Interviewer: How does a nanobody grip a site made largely of small, nonpolar side chains and exposed backbone, with a few polar groups among them? That is the problem posed by this DUF3168 domain-containing protein.

The target sequence: MNIDTIPAALLTVGVPVSHYTASKQPDKYIVWAEDGQADSLWSDGRMQEQVVQGTIDYFTKTENDPKVAVIPNALIDADISFRLNSVQFEDETKYIHYEWIFEVV

The starting nanobody: EVQLVESGGGLVQPGGSLTLSCAASGFTFSDYNMAWYRQAPGKKRELVAGVNKDGYAYYMDSVKGRFTISRDNAKNSVYLQMNSLRAEDTAVYYCAAIDNDGGIRMYWGQGTLVTVSS

In silico complex, binder last:
Amino acid sequence: MNIDTIPAALLTVGVPVSHYTASKQPDKYIVWAEDGQADSLWSDGRMQEQVVQGTIDYFTKTENDPKVAVIPNALIDADISFRLNSVQFEDETKYIHYEWIFEVV
Amino acid sequence: EVQLVESGGGLVQPGGSLTLSCAASGFTFSDYNMAWYRQAPGKKRELVAGVNKDGYAYYMDSVKGRFTISRDNAKNSVYLQMNSLRAEDTAVYYCAAIDNDGGIRMYWGQGTLVTVSS
């Protein structure tokens, strides 16, 4: 699976998407990043598969934001493994912050 | 039949500029997310820039600030303005249309070659 599958899926959500950092912070936006190798599969002393883990962070000022369901559905449709890691309200910025952890092989 | 036709590639010196164009037909253009990918010899094809159907743009890190993607739904076209070109930008550039209806589906053009060389 190609890591570019992540931004390709996120392009379909309908909000701004940035890799690593967003230079502007609108009312709704996504930042994604790979975080490194999550696990490796080994056989006969050689790596058979490399699993890359990362984060998808959604920031919204909207309570009960319908995009919260659109993001995981886009990942499911792209056959991307993920889990919801956290939901936080950021007092300083007033964003509701959703974070998913994804894995790609 | 879905068709994507790229144009605007060529030979350019480092620091130069090119504009790539992609003309689309055979689908409702305004409903699709559009992207430019590139593939250099011996490398995997990589996503360079995208613009979703709502007009939000995405850029890979190495092209941010140098490349600008745009779309014109009236002309069924997507563009890539490439400025400050570098040798590592040398690649075949592909226009792509991205649909995510029960799975990511990609439609590809045939590509246009961009060579950045002295």
């Amino acid at each position: 699976m190609n890591i570019d599958t992540i931004p390709a899926a996120l392009l379909t959500v309908g909000v701004p998407v940035s890799h690593y950092t967003a230079s502007k912070q609108p009312d709704k936006y996504i930042v994604w990043a790979e975080d490194g190798q999550a696990d490796s599969l080994w056989s006969d002393g050689r790596m058979q598969e490399q699993v890359v883990q990362g984060t998808i962070d959604y920031f919204t000022k909207t309570e009960n934001d319908p995009k919260v369901a659109v993001i995981p559905n886009a990942l499911i449709d792209a056959d991307i493994s993920f889990r919801l890691n956290s939901v936080q309200f950021e007092d300083e910025t007033k964003y509701i912050h959703y974070e998913w952890i994804f894995e790609v092989v | 039949e879905v068709q994507l036709v790229e144009s605007g590639g060529g030979l350019v010196q480092p620091g130069g500029s090119l504009t790539l164009s992609c003309a689309a037909s055979g689908f409702t253009f305004s409903d699709y997310n559009m992207a430019w990918y590139r593939q250099a010899p011996g490398k995997k094809r990589e996503l360079v820039a995208g613009v979703n159907k709502d007009g939000y743009a995405y850029y890979m890190d190495s092209v941010k600030g140098r490349f600008t993607i745009s779309r014109d739904n009236a002309k069924n076209s997507v563009y890539l303005q490439m400025n400050s070109l570098r040798a590592e930008d040398t690649a075949v550039y592909y226009c792509a249309a991205i649909d995510n209806d029960g799975g990511i589906r990609m439609y590809w053009g045939q590509g246009t070659l961009v060579t950045v060389s002295s």

Designer: Every structure and binding outcome here is computed, not measured. Numbering is sequential along each chain, with no antibody scheme. At the start, the binder's CDR1 and CDR3 loops meet target Thr12, CDR2 lies across Leu11 and the stretch from Gly14 to His19, and the framework reaches Asp4, Pro7, His19 and Tyr20.

Interviewer: Is it true that changing glycine 102 to histidine, in CDR3, would leave binding unaffected?

Designer: No, predicted binding drops sharply. Gly102 only grazes target Asp77, and with histidine the binder has no reliable placement. The loop may need glycine's small size or backbone freedom.

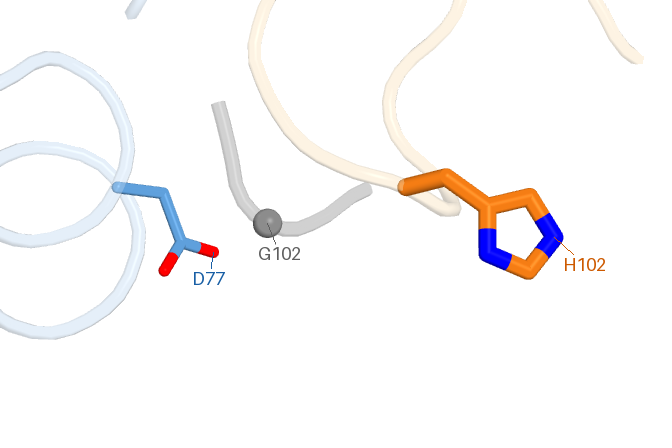
Glycine 102 to histidine, overlaid on the earlier pose near target Asp77, with the old residue gray, the new one orange and the target blue. Dashes in these pictures mark polar contacts in a single prediction; the text follows the consensus of the predictions, so the two can differ.

Interviewer: Would asparagine 33 to methionine, in CDR1, hurt how the binder sticks?

Designer: Yes, it's predicted to hurt badly. Asn33 rests against target Thr12, whereas the methionine variant finds no convincing pose. The longer side chain may not fit.

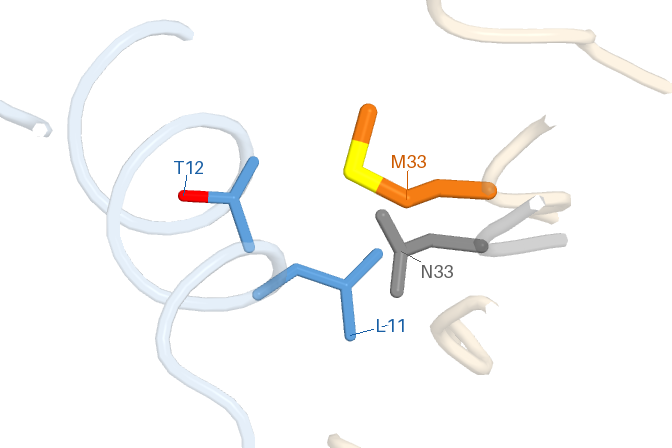
Asparagine 33 to methionine, with target Leu11 and Thr12.

Interviewer: If CDR3 acquires aspartate 99 to threonine, which way does binding move?

Designer: Upward, the prediction says, so this becomes the best design so far. Asp99 has no steady contact and Thr99 only brushes target Thr12, so the benefit looks indirect. Binder Asn100 trades its hydrogen bond to Thr12 for packing and a hydrogen bond with target Asp77, and binder Tyr58 gains a hydrogen bond to target Trp32. Removing a negative charge may let the loop approach the acidic Asp77.

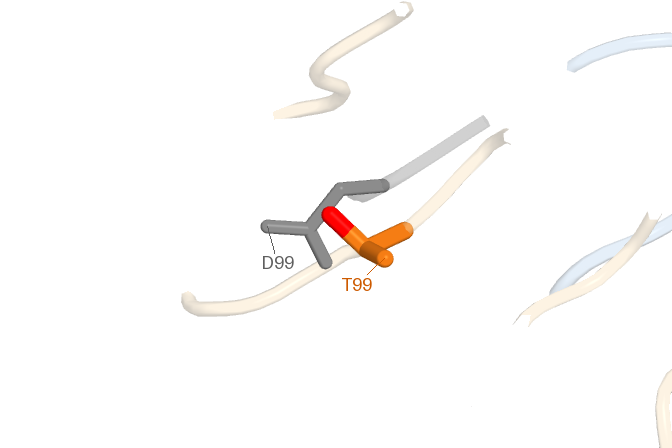
Aspartate 99 to threonine, with no target residue close enough to show.

Interviewer: With Thr99 kept, how does isoleucine 98 to valine fare next door?

Designer: It fares worse in the prediction. Ile98 lightly touches target Ala8, Leu11 and Thr12, while valine, one carbon smaller, no longer reaches Leu11. Even light nonpolar contact seems to count here.

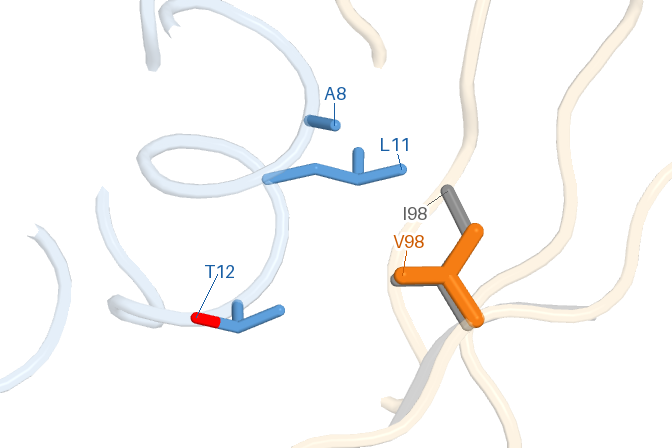
Isoleucine 98 to valine, with target Ala8, Leu11 and Thr12.

Interviewer: Would the asparagine 52 to isoleucine variant, in CDR2, bind less well than the best design so far?

Designer: Yes, far less well, as modelled. Asn52 sits against target Leu11, which isoleucine hardly touches. Despite some new packing elsewhere, binder Tyr56 leaves target Val15, and binder Lys64 loses its hydrogen bond to the target's His19 backbone. A branched, nonpolar side chain may sit poorly so near the target's backbone.

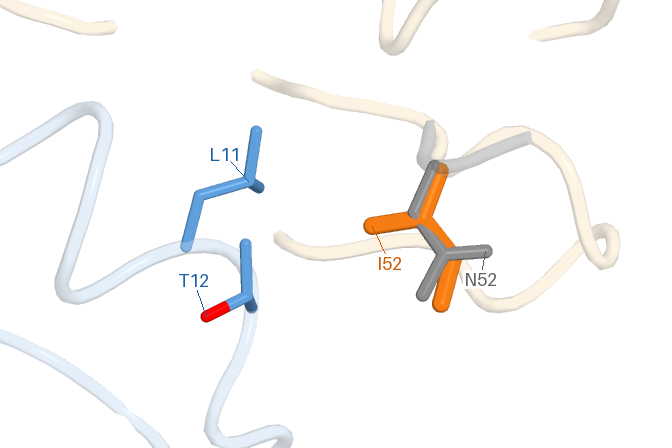
Asparagine 52 to isoleucine, with the old binder overlaid on the new pose beside target Leu11 and Thr12.

Interviewer: Where does tyrosine 58 to arginine, also in CDR2, land relative to the best design so far?

Designer: Far below it in predicted binding. Tyr58 lies against target Pro7, Val17 and His19 and hydrogen-bonds to Trp32. With arginine, no dependable pose emerges. A flexible, charged chain is probably a poor substitute for a flat ring on this patch.

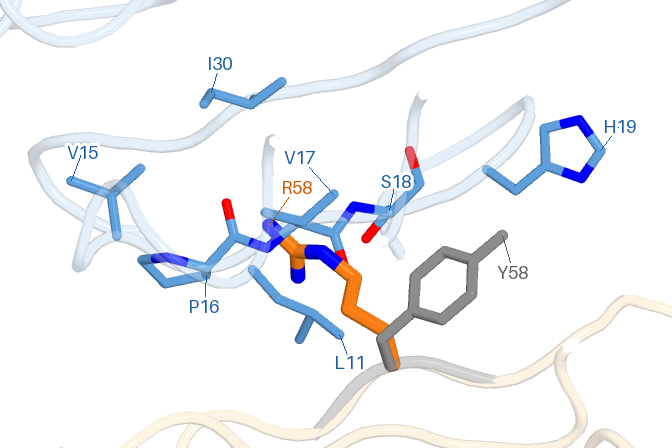
Tyrosine 58 to arginine, overlaid on the earlier pose near target Leu11, Val17 and His19.

Interviewer: Is it true that asparagine 52 to leucine would leave binding unchanged?

Designer: No, computed binding falls steeply. Asparagine's contact with target Leu11 gives way to a complex that cannot be placed with confidence. Leucine is close to asparagine in shape, so together with isoleucine it suggests that the polar amide matters.

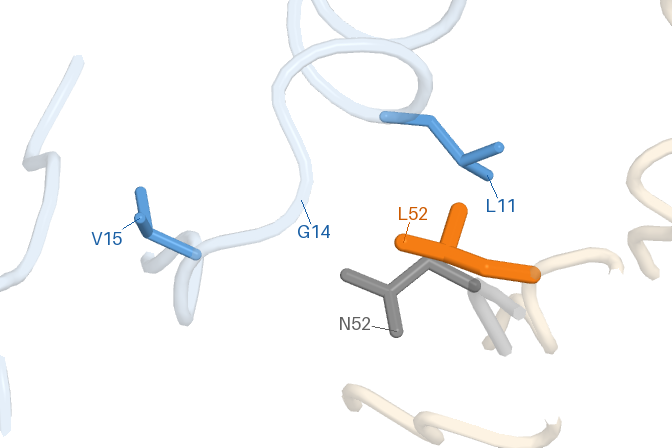
Asparagine 52 to leucine, with target Leu11, Gly14 and Val15.

Interviewer: Would tyrosine 58 to tryptophan hurt the binder's hold?

Designer: Yes, it's predicted to hurt a great deal. Tryptophan keeps target Val17 and hydrogen-bonds to its backbone, but gives up Pro7, His19 and Trp32. In the framework, Leu47 loses target Asp4 and Lys64 loses its bond to His19. The larger ring probably disturbs how the binder seats.

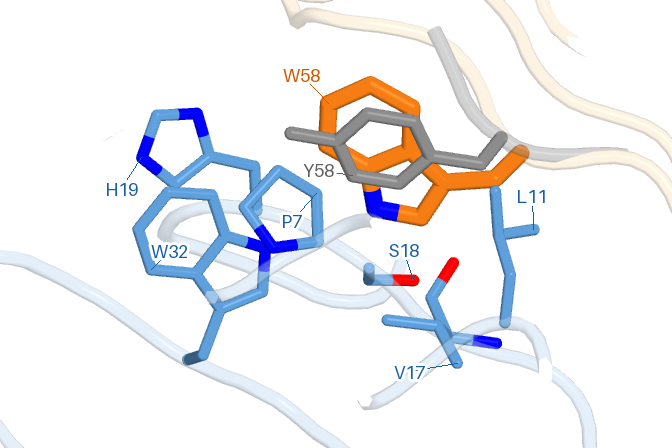
Tyrosine 58 to tryptophan, with target Pro7, Val17, His19 and Trp32.

Interviewer: Suppose CDR2 acquires tyrosine 56 to lysine. Which way does binding go?

Designer: Far downward, by prediction. Tyr56 covers target Val15 and Pro16, while lysine merely skims Gly14. The pose shifts: binder Asn52 leaves target Leu11, and target Asp4 passes from binder Leu47 to Tyr37 and Arg45. A new salt bridge with Arg45 apparently cannot make up for the ring's nonpolar packing.

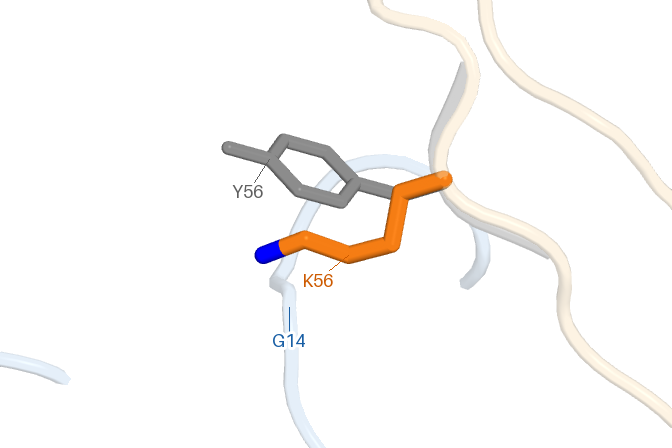
Tyrosine 56 to lysine, with the old binder overlaid on the new pose near target Gly14.

Interviewer: How does asparagine 33 to phenylalanine compare with the best design so far?

Designer: It is predicted to fare much worse. Asn33 now only brushes target Leu11 and Thr12, and phenylalanine packs against both. The contacts alone don't explain the loss, though bulk may be the trouble, as with methionine.

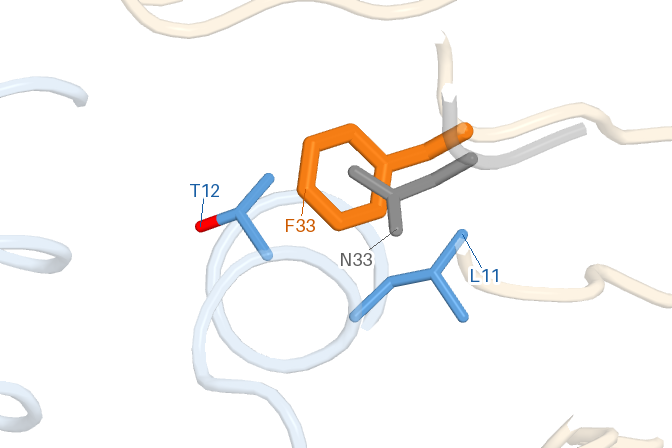
Asparagine 33 to phenylalanine, with target Leu11 and Thr12.

Interviewer: Would the asparagine 33 to alanine variant bind less well?

Designer: No, it's expected to bind better, and Ala33 joins Thr99 in the best design so far. Its methyl group settles against target Leu11, which asparagine only grazed, and binder Asn52 gains a hydrogen bond to the target's Val15 backbone. A smaller side chain plausibly lets the surfaces close up.

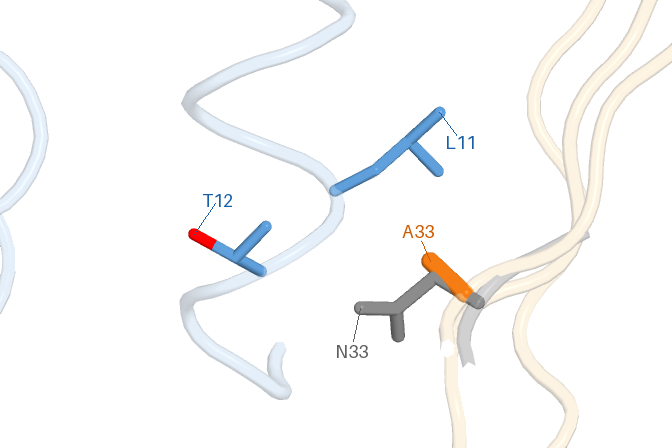
Asparagine 33 to alanine, with target Leu11 and Thr12.

Interviewer: Where does threonine 99 to tyrosine land relative to that design?

Designer: On par in predicted binding, so threonine stays. Either residue just brushes target Thr12. Tolerance of such different neutral side chains fits the idea that losing aspartate's charge is what helps.

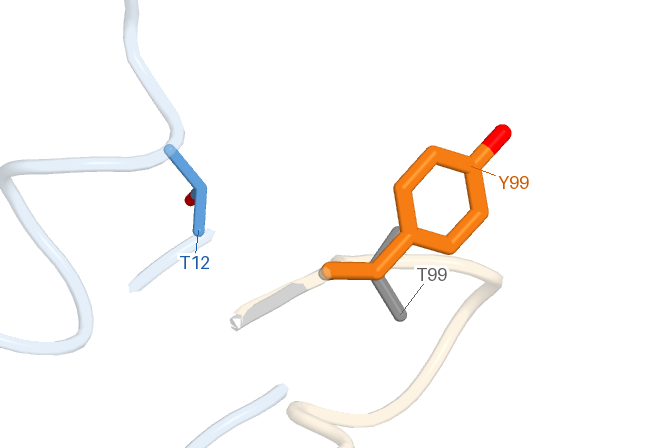
Threonine 99 to tyrosine, with target Thr12.

Interviewer: Is it true that alanine 33 to tyrosine would leave binding unaffected?

Designer: No, modelled binding drops a long way. Tyrosine reaches target Thr12 as well as Leu11, but the binder shifts. Although new contacts form, binder Arg45 and Leu47 lose their backbone hydrogen bonds to target Asn2 and Asp4. Bulk here seems to wedge the binder out of position.

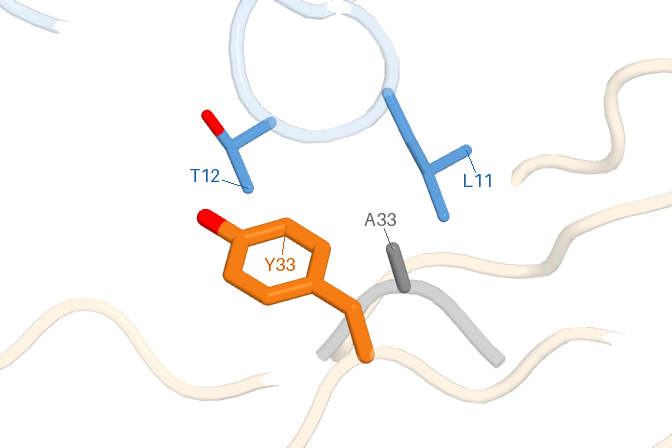
Alanine 33 to tyrosine, with target Leu11 and Thr12.

Interviewer: Would tyrosine 58 to phenylalanine hurt how the binder sticks?

Designer: Yes, the predicted loss is large. The ring still lies against target Pro7, Val17, Ser18 and His19, but without the hydroxyl it only packs against Trp32 and cannot hydrogen-bond to it. The bonds from binder Arg45 to target Asn2 and binder Asp61 to target His19 also go. The hydroxyl may help align the wider interface.

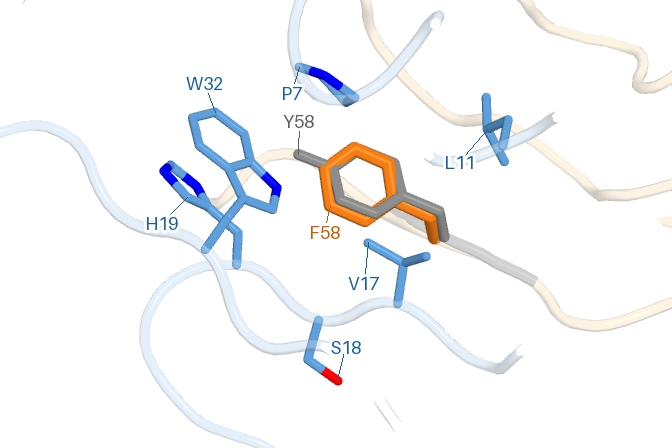
Tyrosine 58 to phenylalanine, with target Pro7, Val17, Ser18, His19 and Trp32.

Interviewer: If the best design so far acquires glycine 102 to proline, which way does binding move?

Designer: Downward, as computed. Glycine's faint contact with target Asp77 disappears, binder Asn100 loses its hold on Asp77, and binder Lys64 loses its bond to target His19. Binder Ile98 gains packing, but not enough to compensate. As with histidine, the loop may need a shape that glycine adopts more easily.

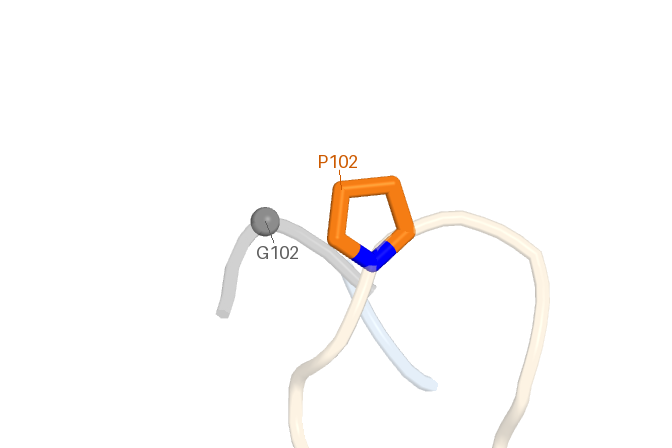
Glycine 102 to proline, with the old binder overlaid on the new pose and no target residue near enough to show.

Interviewer: How does isoleucine 104 to valine, in CDR3, fare?

Designer: About equally in the prediction, so isoleucine stays. Both rest against target Ala9, Asp77 and Ala78 and make a backbone-to-backbone hydrogen bond with Asp77. The extra carbon appears to add little.

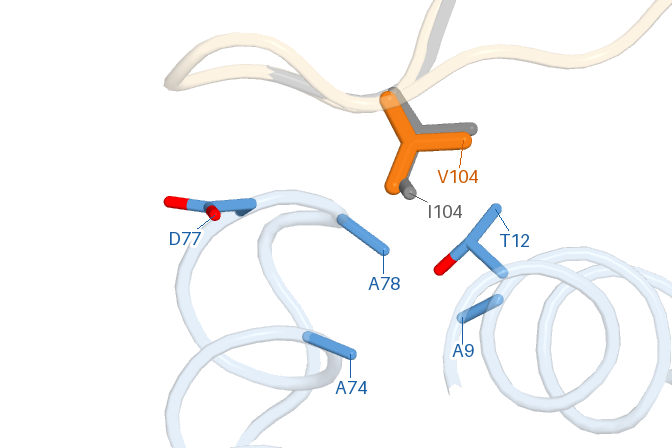
Isoleucine 104 to valine, with target Ala9, Asp77 and Ala78.

Interviewer: Which design ranks highest overall?

Designer: The one combining aspartate 99 to threonine with asparagine 33 to alanine. Its interface is confidently modelled, and its predicted binding is far better than the start's.

Its sequence: EVQLVESGGGLVQPGGSLTLSCAASGFTFSDYAMAWYRQAPGKKRELVAGVNKDGYAYYMDSVKGRFTISRDNAKNSVYLQMNSLRAEDTAVYYCAAITNDGGIRMYWGQGTLVTVSS

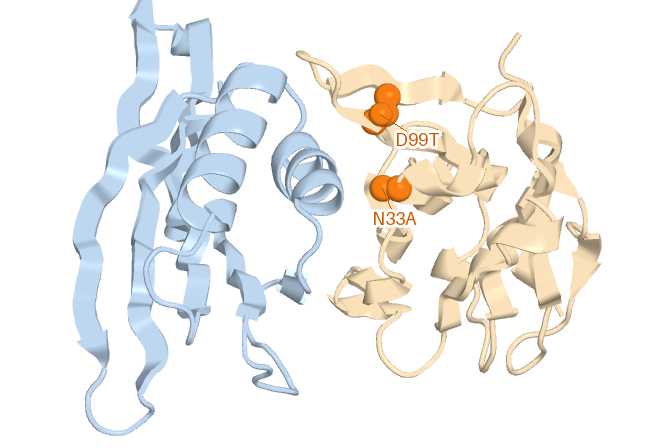
The final complex, with the target pale blue, the binder pale orange, and the side chains of binder Ala33 and Thr99 as orange spheres.

Interviewer: What does this target want from a binder?

Designer: The predictions favor a CDR2 that pairs flat rings with well-placed polar groups. Tyr58 covers target Pro7 and Val17 through His19 while its hydroxyl bonds to Trp32. Binder Tyr56 covers target Val15 and Pro16, and binder Asn52 offers an amide to the target's backbone. Facing target Leu11, they favor a small alanine at binder position 33.

In CDR3, they favor isoleucine over valine at 98, a neutral residue at 99 and glycine at 102, with either isoleucine or valine at 104. Binder Asn100 holds target Asp77, and framework Arg45, Leu47, Asp61 and Lys64 supply hydrogen bonds to target Asn2, Asp4 and His19, though no variant tests those positions directly.

They disfavor bulk at 33, nonpolar replacements at 52, lysine at 56, aspartate at 99, histidine or proline at 102, and even close aromatic substitutes for Tyr58.